The target is a pyridoxamine 5'-phosphate oxidase-related FMN-binding protein from Actinomycetota.

Target sequence: MRDEVRAVLEEPLAQELMAAAIPARLAYTALDGTPRVVPMGYAWTGSALVMATVAKAPKVRALRANPTVALTVDTNEQPPHMLLVRGTTEIEIVDGVPEVFLDGARKLVRPEAWDGFEEGVRALYDRMAVLTVTPTWARLYDFTSRVPDVIAKQAAARGL

Starting nanobody, numbered sequentially along its chain: EVQLVESGGGLVKPGGSLRLSCAASGFLISGVVLAWFRQAPGKEREFVSAININGITKYADSVKGRFTISRDNAKNSLYLQMNSLRAEDTAVYYCAASDGYLWPGEEEEDYRYWGQGTLVTVSS

Predicted starting complex, target first:
């Protein structure tokens, strides 16, 4: 991962967004050459965004053919904040439900639903694909309103 | 073997009510998004309602306020309470489940597992 990409992802707001209960919106190229975008639970490892899906999901074959992806993590509230990432994906097929799948889901599944959820996914899925996205490009947009603070500081500086 | 089996369809007069059930076997519904779709004669299968693992619900505009989706994890079952039924609600109703826990969408292709359907006929 390039130094300028790492610097963006290590910013406090980027880390806050990746820790929040917000799925990534993963864009990839389908086998027919057309775009797809899907929500994905994920975990940040310090160097990659790691996701998991059922091994037979169509995106697995698509990502083997074209590993290039883009993704967003953004708020749907005021002030809006947005992390954009582009990267390349490596795929590993594993038996059962990998811990990274549960780590990503932990952020999104309510605590009272967790035990039923974990039991359900372990009973349903016998093989999963681990998708490791290495970032090659990132941008962070902070749309936090500072108008009250900025106006207040300007007014104080002018004795108003 | 994953199976979804709908029941509770039948003939009902306009303004009446029906409750559809969907029994799941071979998996636990607690890990997936569940949905109802319907298909009227000569039409494409269309989204009716969905409920996720956190209990958040969505409804098609045409049924909002009249239909209520619910789930019972202990009975491994999905339900659709249909009130104020209209002739245009006549269709085969299908239970569907996703292969993930996040909202998959409102298209037939967004859902992995399907039941065989139950017929609802609304007529005088």

All structures and binding outcomes here are computed predictions, untested by experiment.

## Variant 1: G31->L

Problem: Is binding impaired by G31->L in CDR1?

Solution: Yes, predicted binding is severely impaired. Glycine only grazes target F117, G120 and V121, and with leucine no reliable binding pose emerges. There is probably too little room beside this target helix.

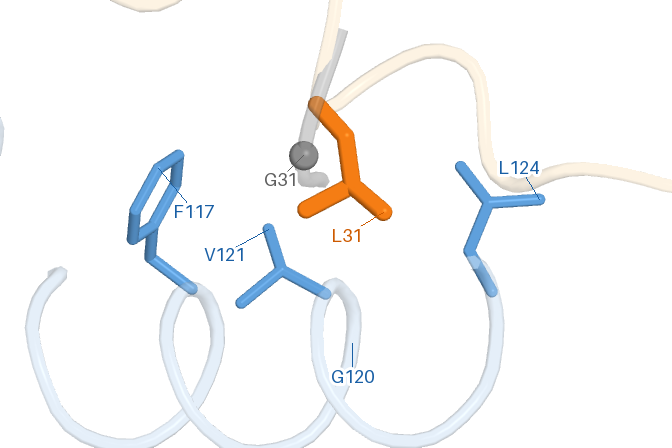
G31->L near target F117, G120 and V121, with the old side chain gray, the new one orange and target residues blue. In every panel, a dashed line is a polar contact in that particular model; a bond that most other predictions lack is treated as absent in the text.

## Variant 2: I56->D

Problem: Is the I56->D variant in CDR2 worth pursuing for binding?

Solution: Yes, it is predicted to bind far better and becomes the parent sequence. Isoleucine hardly reaches target R110, whereas aspartate forms a salt bridge with it, so charge pairing likely drives the gain. Binder L102 also picks up target P23.

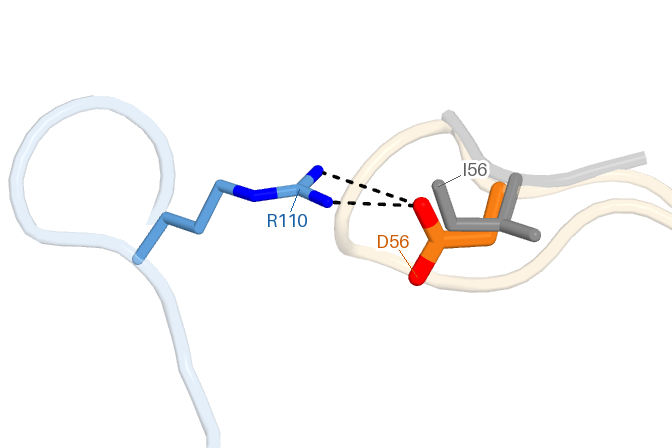
I56->D beside target R110.

## Variant 3: I53->N

Problem: Is binding to the target diminished by I53->N in CDR2?

Solution: Yes, modelled binding is greatly diminished. Isoleucine rests against target V109, while asparagine merely brushes A113 and F117. Despite contacts gained elsewhere, a polar amide seems poorly suited to this hydrophobic patch.

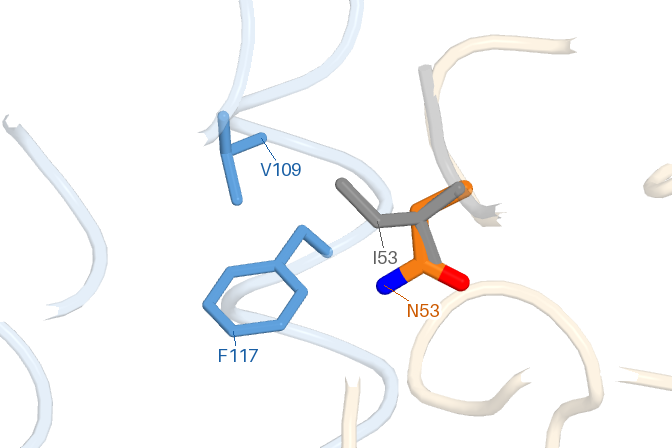
I53->N with target V109 and F117.

## Variant 4: Y101->Q

Problem: Would ordering Y101->Q in CDR3 give me a better binder than I have now?

Solution: No, the prediction is a worse binder. Tyrosine nestles among target F101, A105, L108, V109 and F117. Glutamine holds no consistent contact and the pose shifts, suggesting that this nonpolar pocket needs the ring's broad surface.

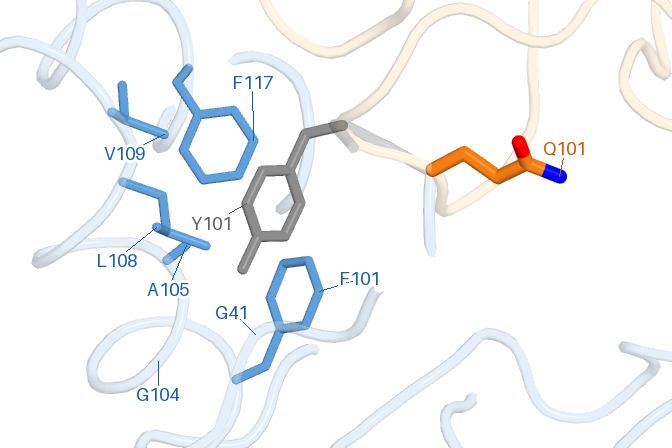
Y101->Q among target F101, A105, L108, V109 and F117.

## Variant 5: G100->V and W103->F

Problem: Is binding impaired by G100->V together with W103->F in CDR3?

Solution: Yes, computed binding is impaired. Binder position 100 loses its backbone hydrogen bond to target Y125. Phenylalanine settles against target P39, which tryptophan only skimmed, while binder L102 trades target P23 and P39 for L108. Neither mutation can be blamed separately.

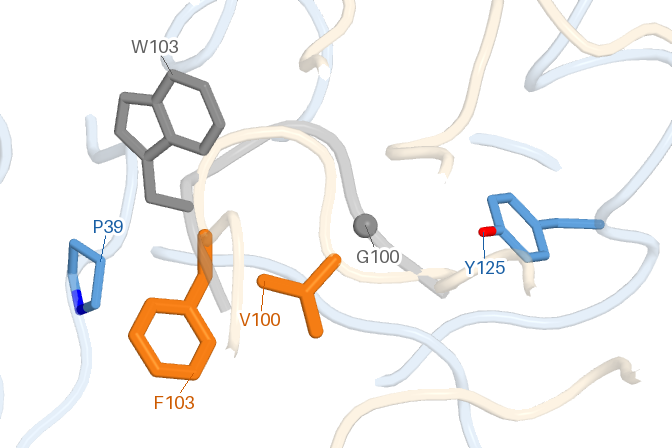
G100->V and W103->F with target P39 and Y125.

## Variant 6: N54->I

Problem: Is the N54->I variant in CDR2 worth pursuing?

Solution: No, it is expected to bind far worse. Asparagine hydrogen-bonds to the backbone of target L108 and R110, and its own backbone bonds to R110. With isoleucine the nanobody cannot be placed confidently, plausibly because that side chain cannot form hydrogen bonds.

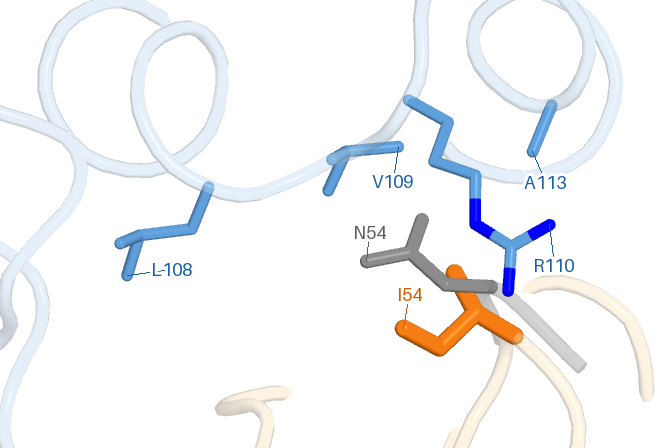
N54->I near target L108, V109 and R110.

## Variant 7: I53->V

Problem: Is binding diminished in the I53->V variant?

Solution: No, predicted binding is enhanced, and this becomes the parent sequence. Valine keeps the CDR2 contact with target V109 and adds F117. Nonpolar like isoleucine but one carbon smaller, it may fit this patch more neatly.

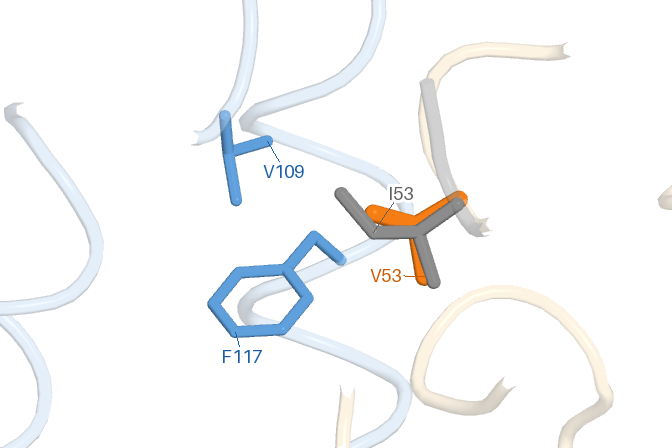
I53->V with target V109 and F117.

## Variant 8: Y101->L

Problem: Would ordering Y101->L give me a better binder?

Solution: No, it is modelled as a far worse binder. Leucine retains target F101, A105 and F117 but loses L108 and V109. Hydrophobicity alone appears insufficient without tyrosine's reach and flat shape.

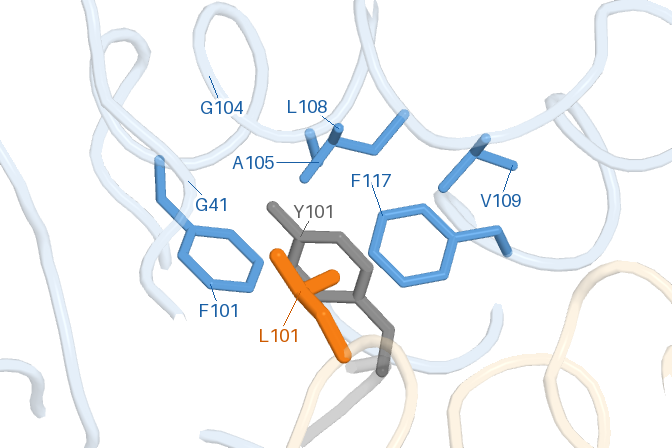
Y101->L among target F101, A105, L108, V109 and F117.

## Variant 9: D56->E

Problem: Is binding impaired by D56->E in CDR2?

Solution: No, predicted binding is about the same, and the parent sequence keeps D56. Glutamate preserves the salt bridge to target R110, although binder N54 loses its own backbone's bond to that residue. Charge seems to matter more than length here.

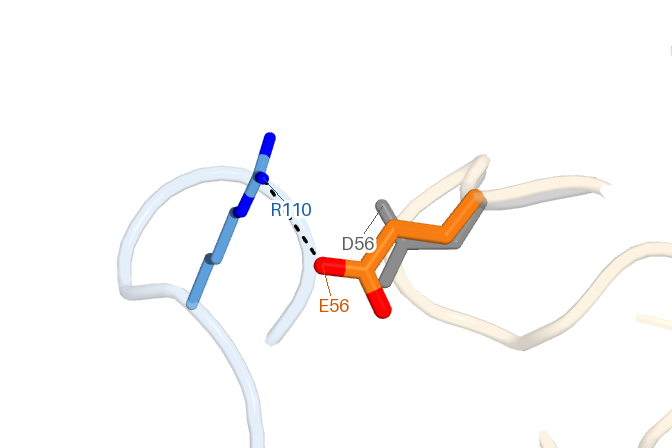
D56->E beside target R110.

## Variant 10: N54->Y and L102->I

Problem: Is N54->Y in CDR2 with L102->I in CDR3 worth pursuing?

Solution: No, the pair is predicted to bind far worse. In the parent sequence, N54 bonds to target L108 and R110, and L102 lies against target P39 and M40. The variant has no dependable pose. Losing asparagine could suffice, as N54->I suggests, but neither mutation is tested alone.

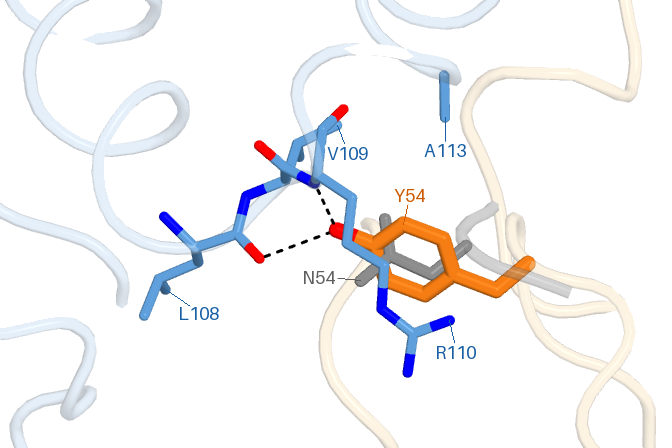
N54->Y near target L108, V109 and R110.

## Variant 11: D99->L

Problem: Is binding diminished by D99->L in CDR3?

Solution: Yes, computed binding is diminished. Leucine contacts target V54, L124 and Y125, but the backbone hydrogen bond to Y125 disappears, and binder L102 leaves target P39 and M40. The added nonpolar packing apparently does not repay these losses.

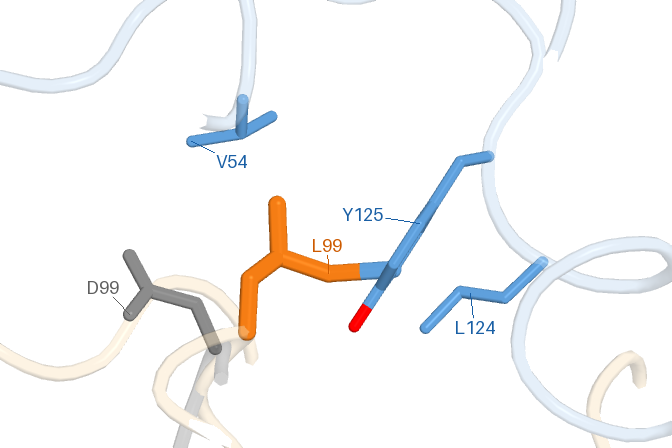
D99->L with target V54, L124 and Y125.

## Variant 12: S30->T and G100->D

Problem: Would ordering S30->T in CDR1 with G100->D in CDR3 give me a better binder?

Solution: Yes, a better binder is predicted, and both mutations join the parent sequence. Like serine, threonine touches target G116 and hydrogen-bonds to its backbone. Position 100 gives up its bond to target Y125, while binder D99 gains packing against target V54 and Y125. Binder L102 takes over target L108 from binder Y101, releasing target P39 and M40. These mixed changes do not clearly explain the gain or single out either mutation.

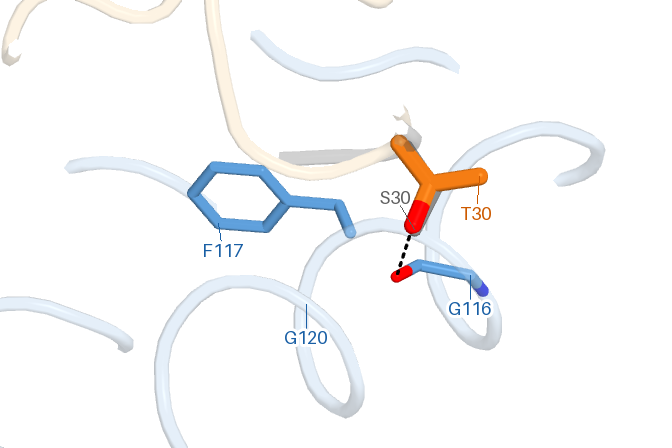
S30->T near target G116, F117 and G120.

## Variant 13: Y101->I

Problem: Is binding impaired by Y101->I?

Solution: Yes, modelled binding is severely impaired. Isoleucine keeps target F101, A105 and F117 but misses V109, and binder W103 loses target P23, P39 and M40. The tyrosine ring may both fill the pocket and help position the rest of CDR3.

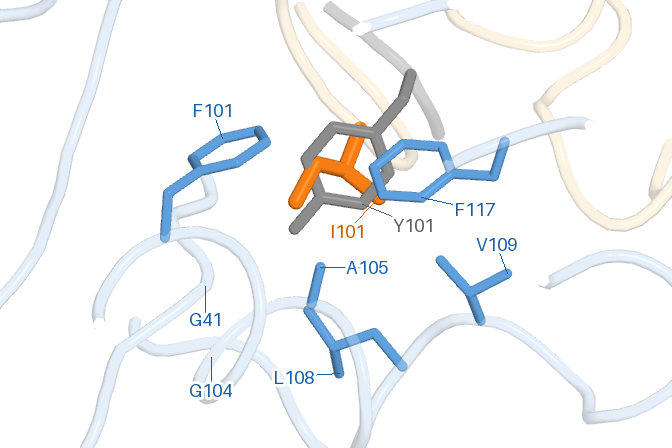
Y101->I among target F101, A105, V109 and F117.

## Variant 14: N54->I

Problem: Is N54->I worth pursuing in the current parent sequence?

Solution: No, it is again expected to bind far worse. Asparagine now leans on target V109 as well as bonding to L108 and R110, and isoleucine yields no reliable pose. The intervening gains apparently cannot replace this polar anchor.

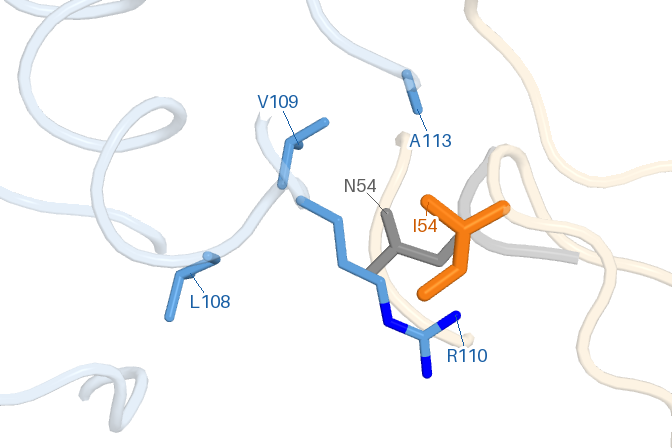
N54->I with target L108, V109, R110 and A113.

## Variant 15: G31->N

Problem: Is binding diminished by G31->N in CDR1?

Solution: Yes, predicted binding is diminished. Asparagine presses against target F117, G120 and V121, which glycine only grazes, but binder W103 loses target P23, P39 and M40. As with leucine, extra bulk here probably disturbs how the nanobody sits.

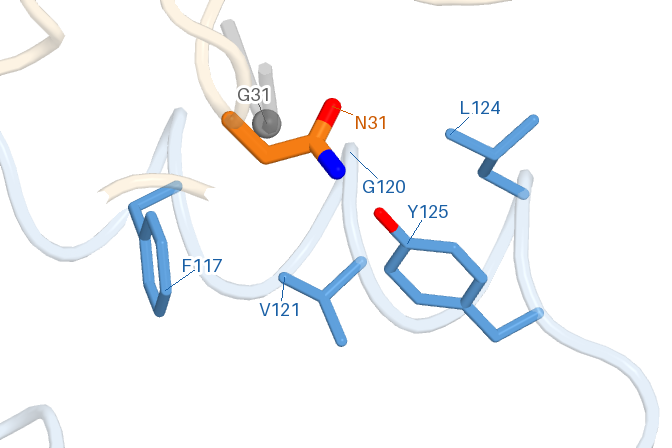
G31->N near target F117, G120 and V121.

## Variant 16: T30->I

Problem: Would ordering T30->I in CDR1 give me a better binder?

Solution: No, the prediction is a far worse binder. Isoleucine contacts target G116 and F117 but loses the hydrogen bond to the G116 backbone. The hydroxyl shared by serine and threonine is likely what this site needs.

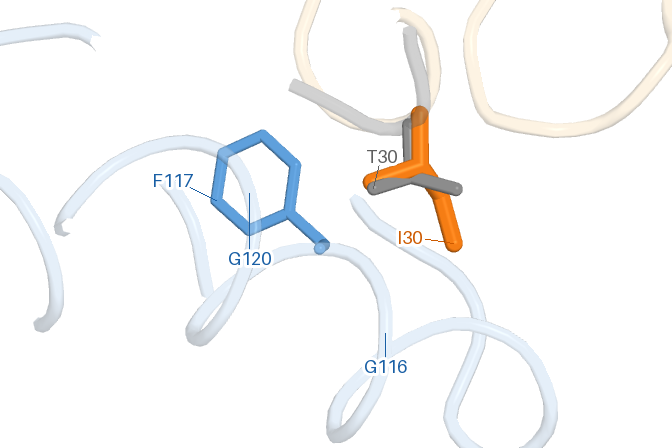
T30->I near target G116, F117 and G120.

## Variant 17: W103->L

Problem: Is binding impaired by W103->L in CDR3?

Solution: Yes, computed binding is impaired. In this parent sequence tryptophan spans target P23, P39, M40 and L108, while leucine reaches only P39. Binder L102 regains target P39 and M40, but seemingly cannot make up for the large ring.

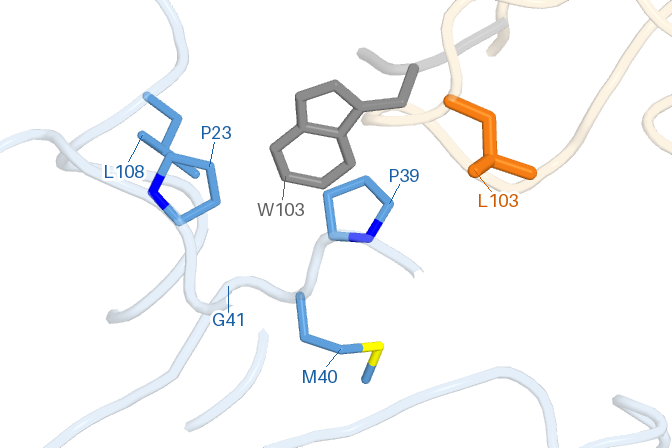
W103->L with target P23, P39, M40 and L108.

## What the predictions favor

The best design carries S30->T, I53->V, I56->D and G100->D. It has a confidently modelled interface and is predicted to bind far better than the starting nanobody.

Final sequence: EVQLVESGGGLVKPGGSLRLSCAASGFLITGVVLAWFRQAPGKEREFVSAINVNGDTKYADSVKGRFTISRDNAKNSLYLQMNSLRAEDTAVYYCAASDDYLWPGEEEEDYRYWGQGTLVTVSS

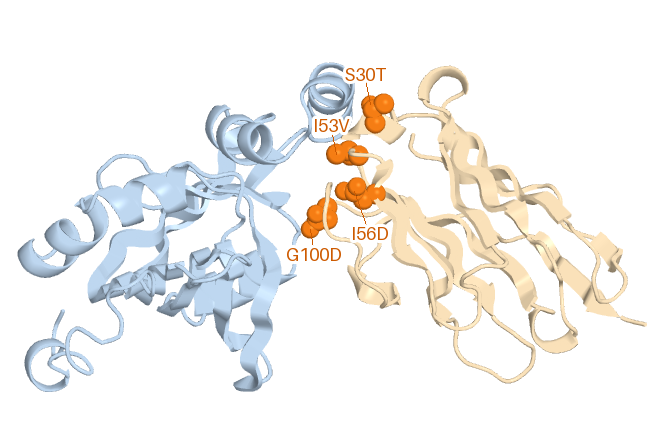
The final complex, with the target pale blue, the binder pale orange and side chains that differ from the start as orange spheres.

In CDR2, the predictions favor a negative charge at binder position 56 for target R110, asparagine at 54 to bond with the target backbone, and a compact nonpolar valine at 53. In CDR1, they favor a hydroxyl at 30 and glycine at 31, close against the target helix.

In CDR3, they favor tyrosine at 101 for the hydrophobic pocket, tryptophan at 103 across the surface around target P39, and aspartate at 99 beside target Y125. Aspartate at 100 is supported only in combination with T30.

They argue against shrinking either aromatic residue, adding bulk at 31, making 53 polar, or trading the hydrogen-bonding residues at 30, 54 and 99 for hydrophobic ones, even where that adds contacts.